User: The target is a DUF4304 domain-containing protein from Plantactinospora.

Target sequence: MTNSPWKRELRERCEATFDFLVSEHDCRKRGRFISQGIEVFYWNATTGVSVSAVYRDPFSVDLCVLPEDGFPPRKDEYGARLRIDWFDAFYVVTLVTGKRPKFSQEQVYGNDQAVLDAYADALRGPCRPLLHDAEDPLWARLGRQH

Starting binder: SRILRRFRGPVRQLSPEIAEIFLRYAERLLELFAASDDDNSDDDEEIIIRKLNRFIRNAPLIGDPDWLAQWFGAPD

The predicted pose of the binder on its target:
């Protein structure tokens, strides 16, 4: 795995934006480098969060109920890694508030900090019940939309 | 590709406009990771499949091709 300067910078930006999950929401953290970007996992007793930044792809922040068979996902069991139900934090915002986040395409594909900040706001606001309650009705509501 | 065969069923359930956005996004991801000189092929496949699953989960719930093109379609 190559640890390049641009991947390190992206990881530092993501960690600076989301480390409030560690200090305020009892989360542990584990980052990794992938071939075209980075991913940082945050998790507590109830919830997993994935923050990913891939070259020429939008930032992604997703939530799941913490899997029984472990978190973060392991590389050595392909099917288990793919069975996690990830829910997009911006979709949660849309479902809860009726409003879609709006950014220019240049902001999205330029990896603008405003997009990361909006994801952090989503986790602090509309997603907040999901961070501490694996039985929150919002989880069932998200599942029913599929 | 082997990855795209995994999504034949889900893609058939999309409108033609949304299916086109999906296939362009999938092709772009496959090209991006094929261009990598890193030795992380299993991680790459996992990431691609997760991102395509993310699209599939969002598409029926949003139903807005313009929003999907914004987030999953690259600018020219």
């Amino acid at each position: 795995m190559t640890n390049s300067p641009w991947k390190r910078e992206l990881r530092e930006r993501c960690e600076a934006t989301f480390d409030f999950l560690v200090s305020e929401h009892d989360c542990r953290k584990r980052g990794r480098f992938i071939s075209q970007g980075i991913e940082v996992f945050y998790w507590n007793a109830t919830t997993g969060v994935s923050v990913s930044a891939v070259y020429r792809d939008p930032f992604s922040v997703d939530l799941c109920v913490l899997p029984e068979d472990g978190f973060p996902p392991r590389k050595d069991e392909y099917g288990a890694r793919l069975r996690i139900d990830w829910f997009d934090a911006f979709y949660v915002v849309t479902l809860v508030t009726g409003k879609r986040p709006k950014f220019s395409q240049e902001q999205v594909y330029g990896n603008d900090q405003a997009v990361l900040d909006a994801y952090a706001d989503a986790l602090r606001g509309p997603c907040r019940p999901l961070l501490h309650d694996a039985e929150d009705p919002l989880w069932a509501r998200l599942g029913r939309q599929h | 590709s082997r990855i795209l065969r995994r999504f034949r069923g889900p893609v058939r359930q999309l409108s033609p406009e949304i299916a086109e956005i999906f296939l362009r996004y999938a092709e772009r991801l496959l090209e991006l990771f094929a261009a990598s000189d890193d030795d992380n092929s299993d991680d790459d496949e996992e990431i691609i499949i997760r991102k395509l699953n993310r699209f599939i989960r969002n598409a029926p719930l949003i139903g807005d091709p313009d929003w999907l093109a914004q987030w999953f379609g690259a600018p020219d």

Model: The structures and binding outcomes discussed here are computational estimates, and none has been measured.

User: Is the binder mutation E46F an upgrade?

Model: No, it is predicted to be more of a sidegrade, so the starting design remains the incumbent. This helix 3 position trades salt bridges with target R32 and R81 for packing against Y78 and R81, which may compensate.

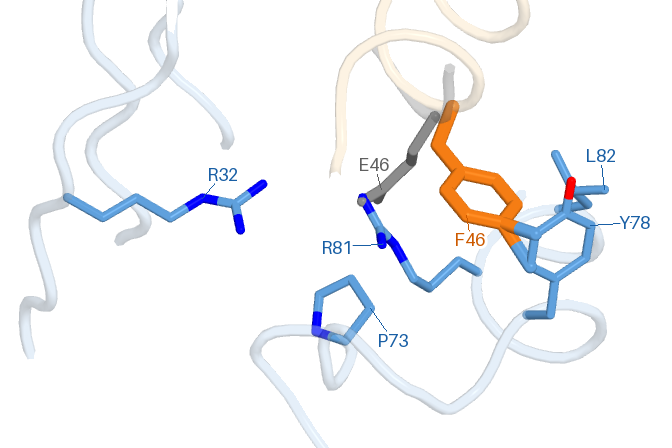
E46F, with the old side chain gray, the new one orange, and target residues including R32, Y78 and R81 blue. In every panel, a dashed line is a polar contact in that particular model; only those that persist from model to model count as bonds in the text.

User: Does I49M cost us any binding?

Model: No cost; predicted binding holds. In helix 3, isoleucine rests against target L82, while methionine finds no lasting partner, suggesting that this contact is dispensable.

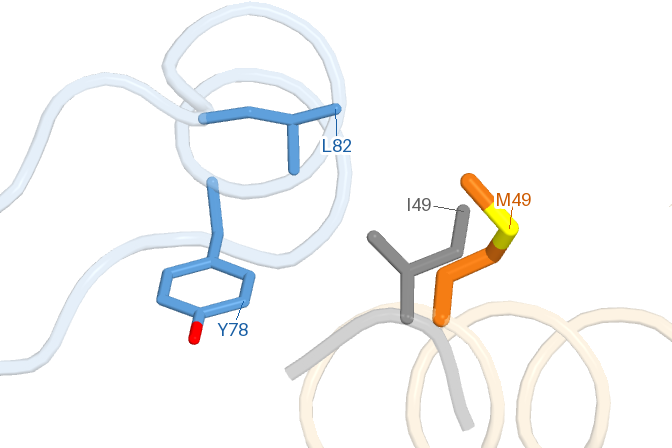
I49M beside target Y78 and L82.

User: Would swapping the incumbent for a candidate with F33Y and D64E improve our hit?

Model: No, the prediction is a setback. Position 33 in helix 2 keeps target Q36 but loses V54, while loop position 64 retains its salt bridge to target R100. The added hydroxyl may suit the nonpolar valine poorly, though neither mutation is tested alone. Both are dropped.

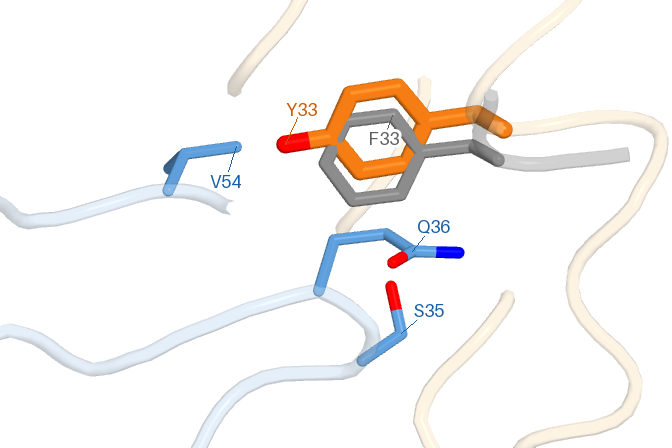
F33Y with target S35, Q36 and V54.

User: Does binding survive N58S intact?

Model: Yes, intact as modelled. This helix 3 residue exchanges a hydrogen bond to target D88 for contact with Y91, apparently an even trade.

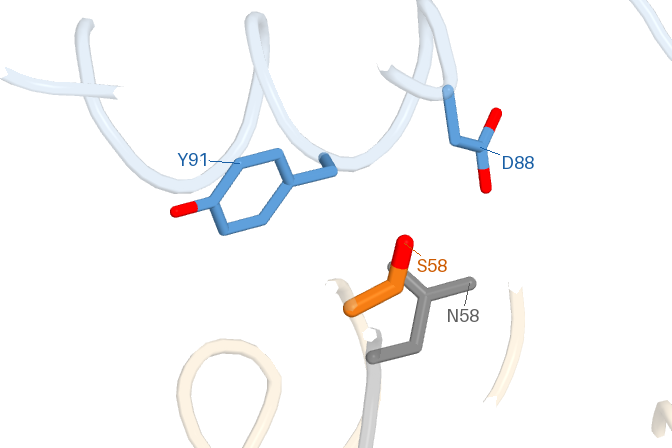
N58S near target D88 and Y91.

User: Is S36G an upgrade?

Model: No, a predicted sidegrade. The loop serine leans on target Q36, which glycine only grazes, so the side chain seems to contribute little.

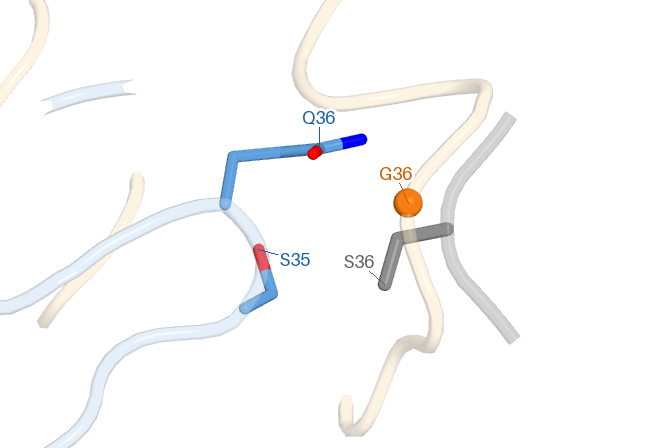
S36G beside target S35 and Q36.

User: Does D43N cost us anything?

Model: No, binding is expected to hold. The loop aspartate forms salt bridges with target R32, K75 and R81, whereas neutral asparagine just touches and hydrogen-bonds to R32. Despite those basic neighbours, the charge looks optional.

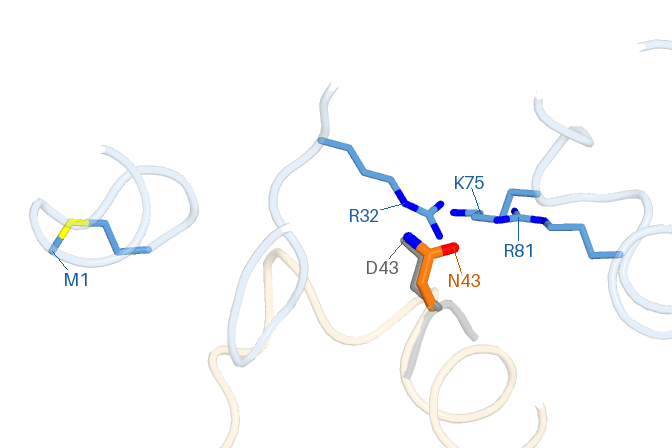
D43N with target R32, K75 and R81.

User: Would switching to the E46L candidate improve our hit?

Model: No, it computes as a lateral change. Leucine gives up the salt bridges to target R32 and R81 and lies against Y78. As with phenylalanine, packing seems able to replace charge pairing. The starting design is still the incumbent.

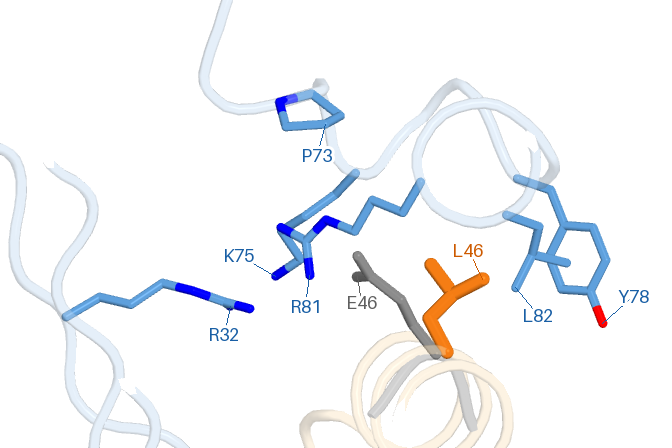
E46L among target R32, Y78 and R81.

User: Does binding survive P60F intact?

Model: Yes, and it is predicted to improve, so P60F is carried forward. Proline has no stable partner, while phenylalanine reaches target H146, and neighbouring binder L61 shifts from target Q145 to T94. The aromatic contact may help, as may removing a proline from helix 3.

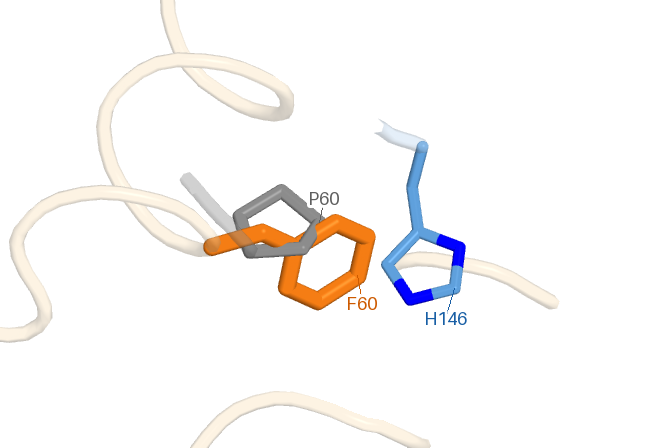
P60F beside target H146.

User: Is A74L an upgrade on that incumbent?

Model: No, more of a sidegrade in the predictions. Both residues sit against target Y109 from the binder's tail. Leucine adds bulk and a backbone hydrogen bond to that tyrosine, without evident benefit.

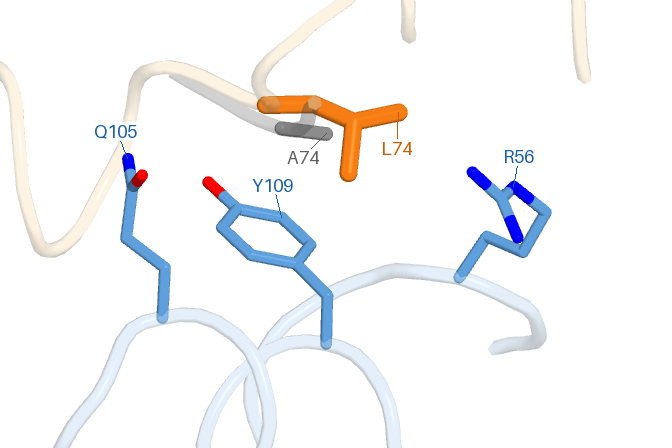
A74L with target R56, Q105 and Y109.

User: Do R28L and R54K together cost us any binding?

Model: Yes, predicted binding weakens, and the incumbent stays. In helix 2, leucine cannot make arginine's hydrogen bonds to target Y109 and the R56 backbone. In helix 3, lysine keeps the salt bridge to target D88 and adds one to D62, but loses the hydrogen bond to Y119. Either arginine's hydrogen bonding could be what is missed.

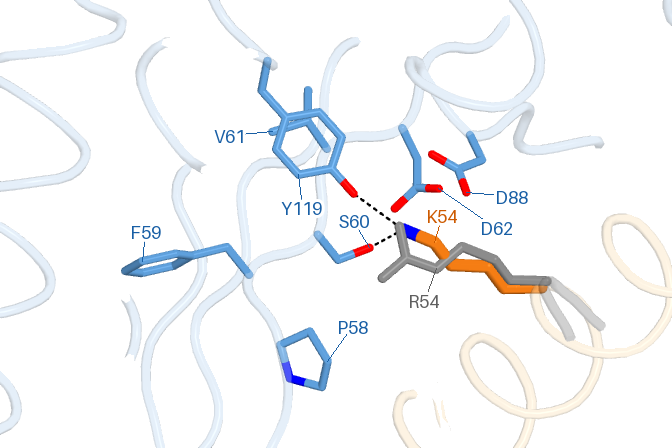
R54K among target S60, D62, D88 and Y119.

User: Would replacing the incumbent with the R50E candidate improve our hit?

Model: Yes, a predicted improvement, and R50E joins P60F. The helix 3 arginine pairs with target E39 but lies near positively charged R32. Glutamate instead forms a salt bridge with target R81 and adds a hydrogen bond to W86. This patch seems to prefer an acid, even with target E39 nearby.

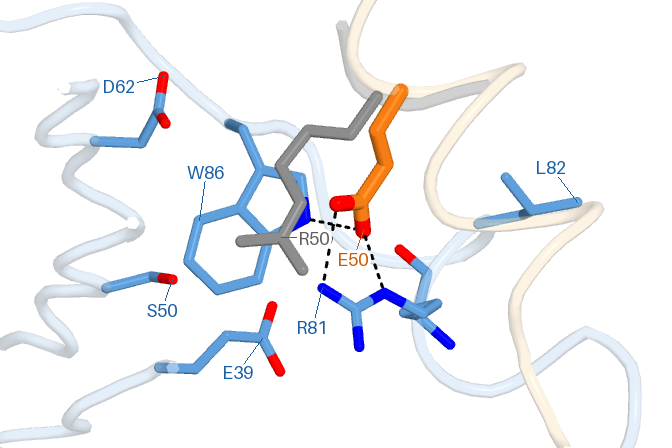
R50E with target E39, R81 and W86.

User: Does binding survive K51R intact?

Model: Yes, it is computed to be intact, though no better, so lysine stays. Arginine preserves this helix 3 position's contact with target V54 and salt bridge to D57, adding hydrogen bonds to S52 and the P58 backbone. The contacts don't explain why these bring no gain.

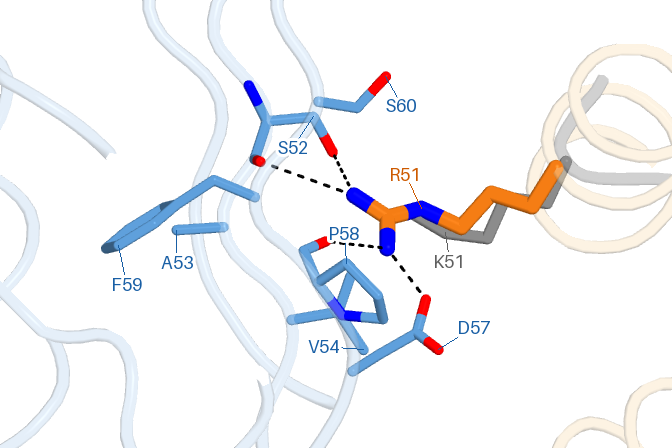
K51R among target S52, V54, D57 and P58.

User: Is E45D with N58F an upgrade?

Model: Yes, a predicted upgrade, and both helix 3 mutations enter the incumbent. The shorter acid at 45 loses its hydrogen bond to target Y78. At 58, a hydrogen bond to target D88 gives way to a ring nestled against D88, F90 and Y91. Aromatic packing beyond the reach of the earlier serine is a plausible cause, but no candidate isolates it.

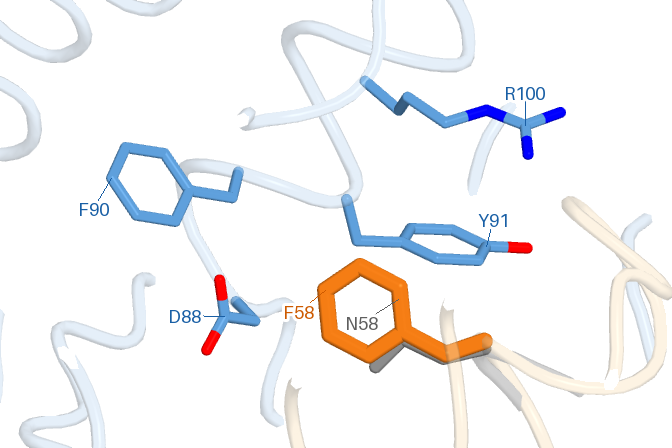
N58F beside target D88, F90 and Y91.

User: Do D43Y and G73N cost us anything?

Model: Yes, a great deal of predicted binding is lost, and the pair is discarded. The binder docks differently: loop position 43 leaves target K75 and R81 for Y78, and loop position 73 loses its backbone hydrogen bond to target Q105. Tyrosine may be too bulky, or glycine's flexibility may be needed.

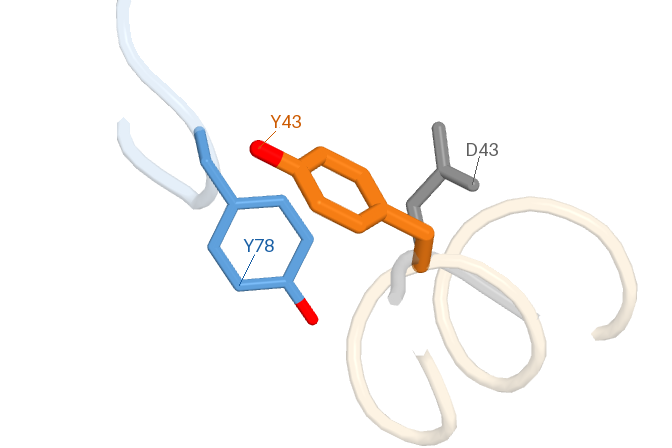
D43Y near target Y78, with the old binder laid onto the new pose.

User: Would trading the incumbent for the D38L candidate improve our hit?

Model: No, the modelled change is lateral. The loop loses its salt bridge to target K7 and leucine gains no consistent contact, so that bridge appears to matter little.

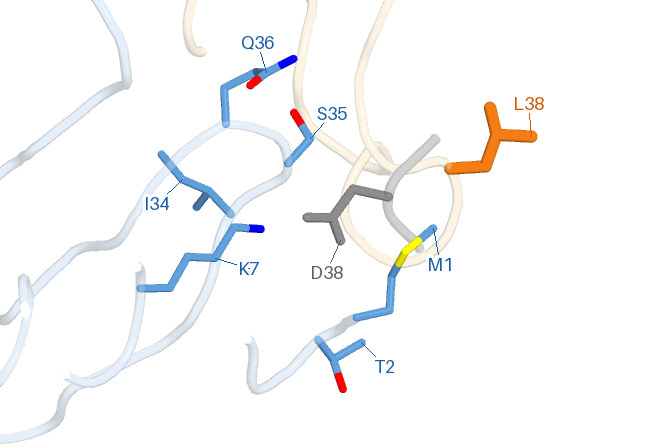
D38L with target T2, K7 and S35.

User: Does binding come through L32F and S41N intact?

Model: Yes, it is expected to stay level. In helix 2, phenylalanine keeps the packing and backbone hydrogen bond with target Q36 and also reaches Y55. Loop position 41 only brushes target S35 either way. Neither mutation is kept.

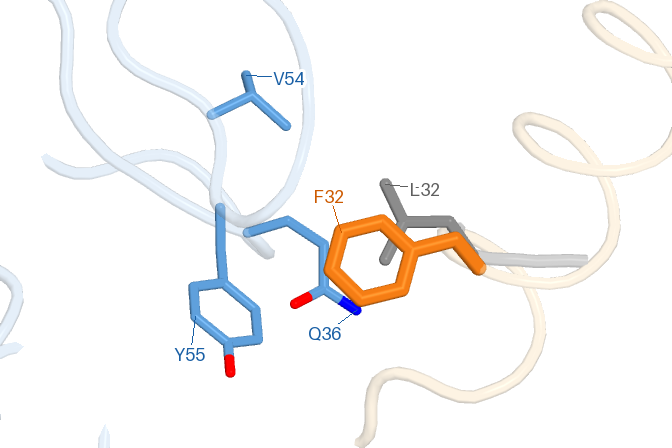
L32F beside target Q36, V54 and Y55.

User: Is A35N an upgrade?

Model: No, a computed sidegrade. Both side chains at this helix 2 position scarcely meet target Q36, probably leaving little to gain or lose.

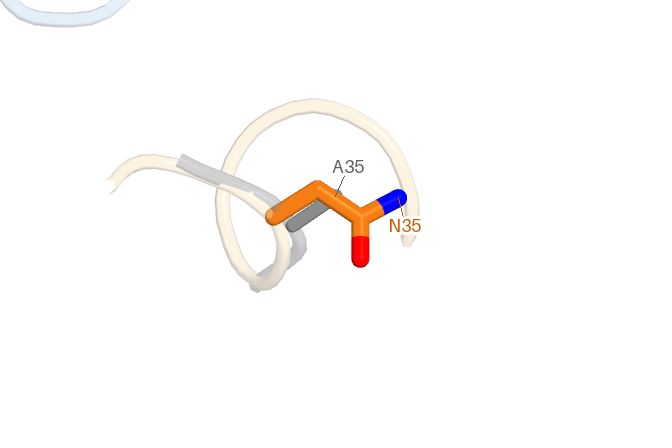
A35N, with no target residue close enough to be drawn.

User: Do K51Y and D76Y cost us any binding?

Model: Yes, the predicted loss is large, and the incumbent stands. This candidate cannot be placed reliably on the target, so its contacts are unknown. Binder K51 normally meets target V54 and pairs with D57, while the binder's terminal D76 has no regular partner. That makes the bulky, uncharged tyrosine at 51 the likelier culprit, though it is untested alone.

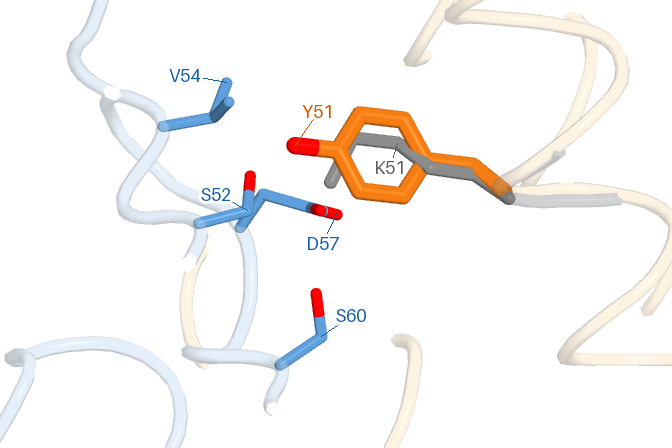
K51Y laid onto the earlier design's pose, near target S52, V54, D57 and S60.

User: Would swapping in D38E and A74P improve our hit?

Model: No, it is a lateral change by prediction. Glutamate loses the salt bridge to target K7, as leucine does, and proline only skims target Y109, where alanine rests. Both loop positions seem tolerant.

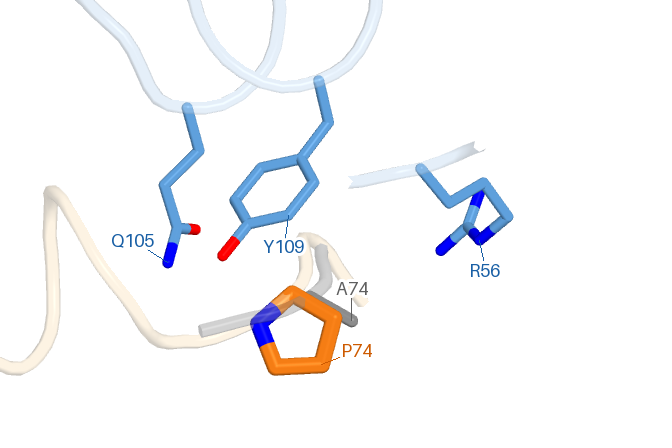
A74P with target R56, Q105 and Y109.

User: Which design is best overall?

Model: The incumbent carrying E45D, R50E, N58F and P60F. It is predicted to bind far better than the starting design, with a confidently modelled interface.

Final binder: SRILRRFRGPVRQLSPEIAEIFLRYAERLLELFAASDDDNSDDDDEIIIEKLNRFIRFAFLIGDPDWLAQWFGAPD

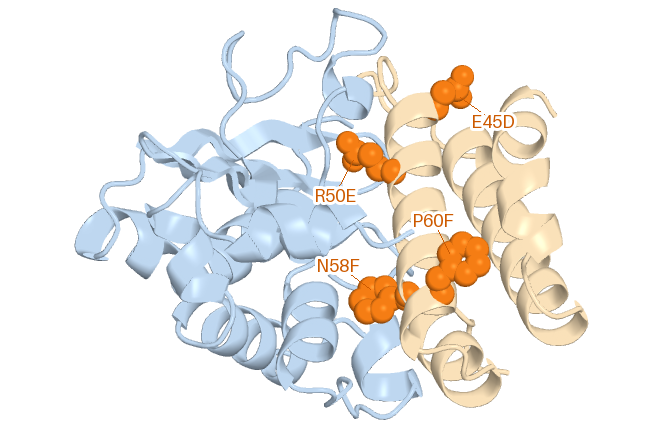
The whole final complex, with the target pale blue, the binder pale orange and the side chains that differ from the start as orange spheres.

User: What does this target want from a binder?

Model: The predictions favor a helix 3 with an acid at 50, facing target R81 and W86, and phenylalanine at 60, against target H146. They also favor phenylalanine at 58, against target F90 and Y91, although that gain comes together with E45D.

The favored design keeps a positive side chain at 51 for target D57, where lysine and arginine both serve. Binder R54 pairs with target D88, and binder R28 hydrogen-bonds to the target R56 backbone. Binder W71 fills a hydrophobic patch including target P58, F90 and F103, though no mutation tests it.

The substitutions tried at binder positions 35, 36, 38, 46, 49 and 74 make little predicted difference, even when they remove salt bridges. The predictions argue against F33Y with D64E and R28L with R54K, and most strongly against D43Y with G73N and K51Y with D76Y. Since those effects are not separated, they favor leaving both members of each pair alone while matching charge and extending aromatic contact along helix 3.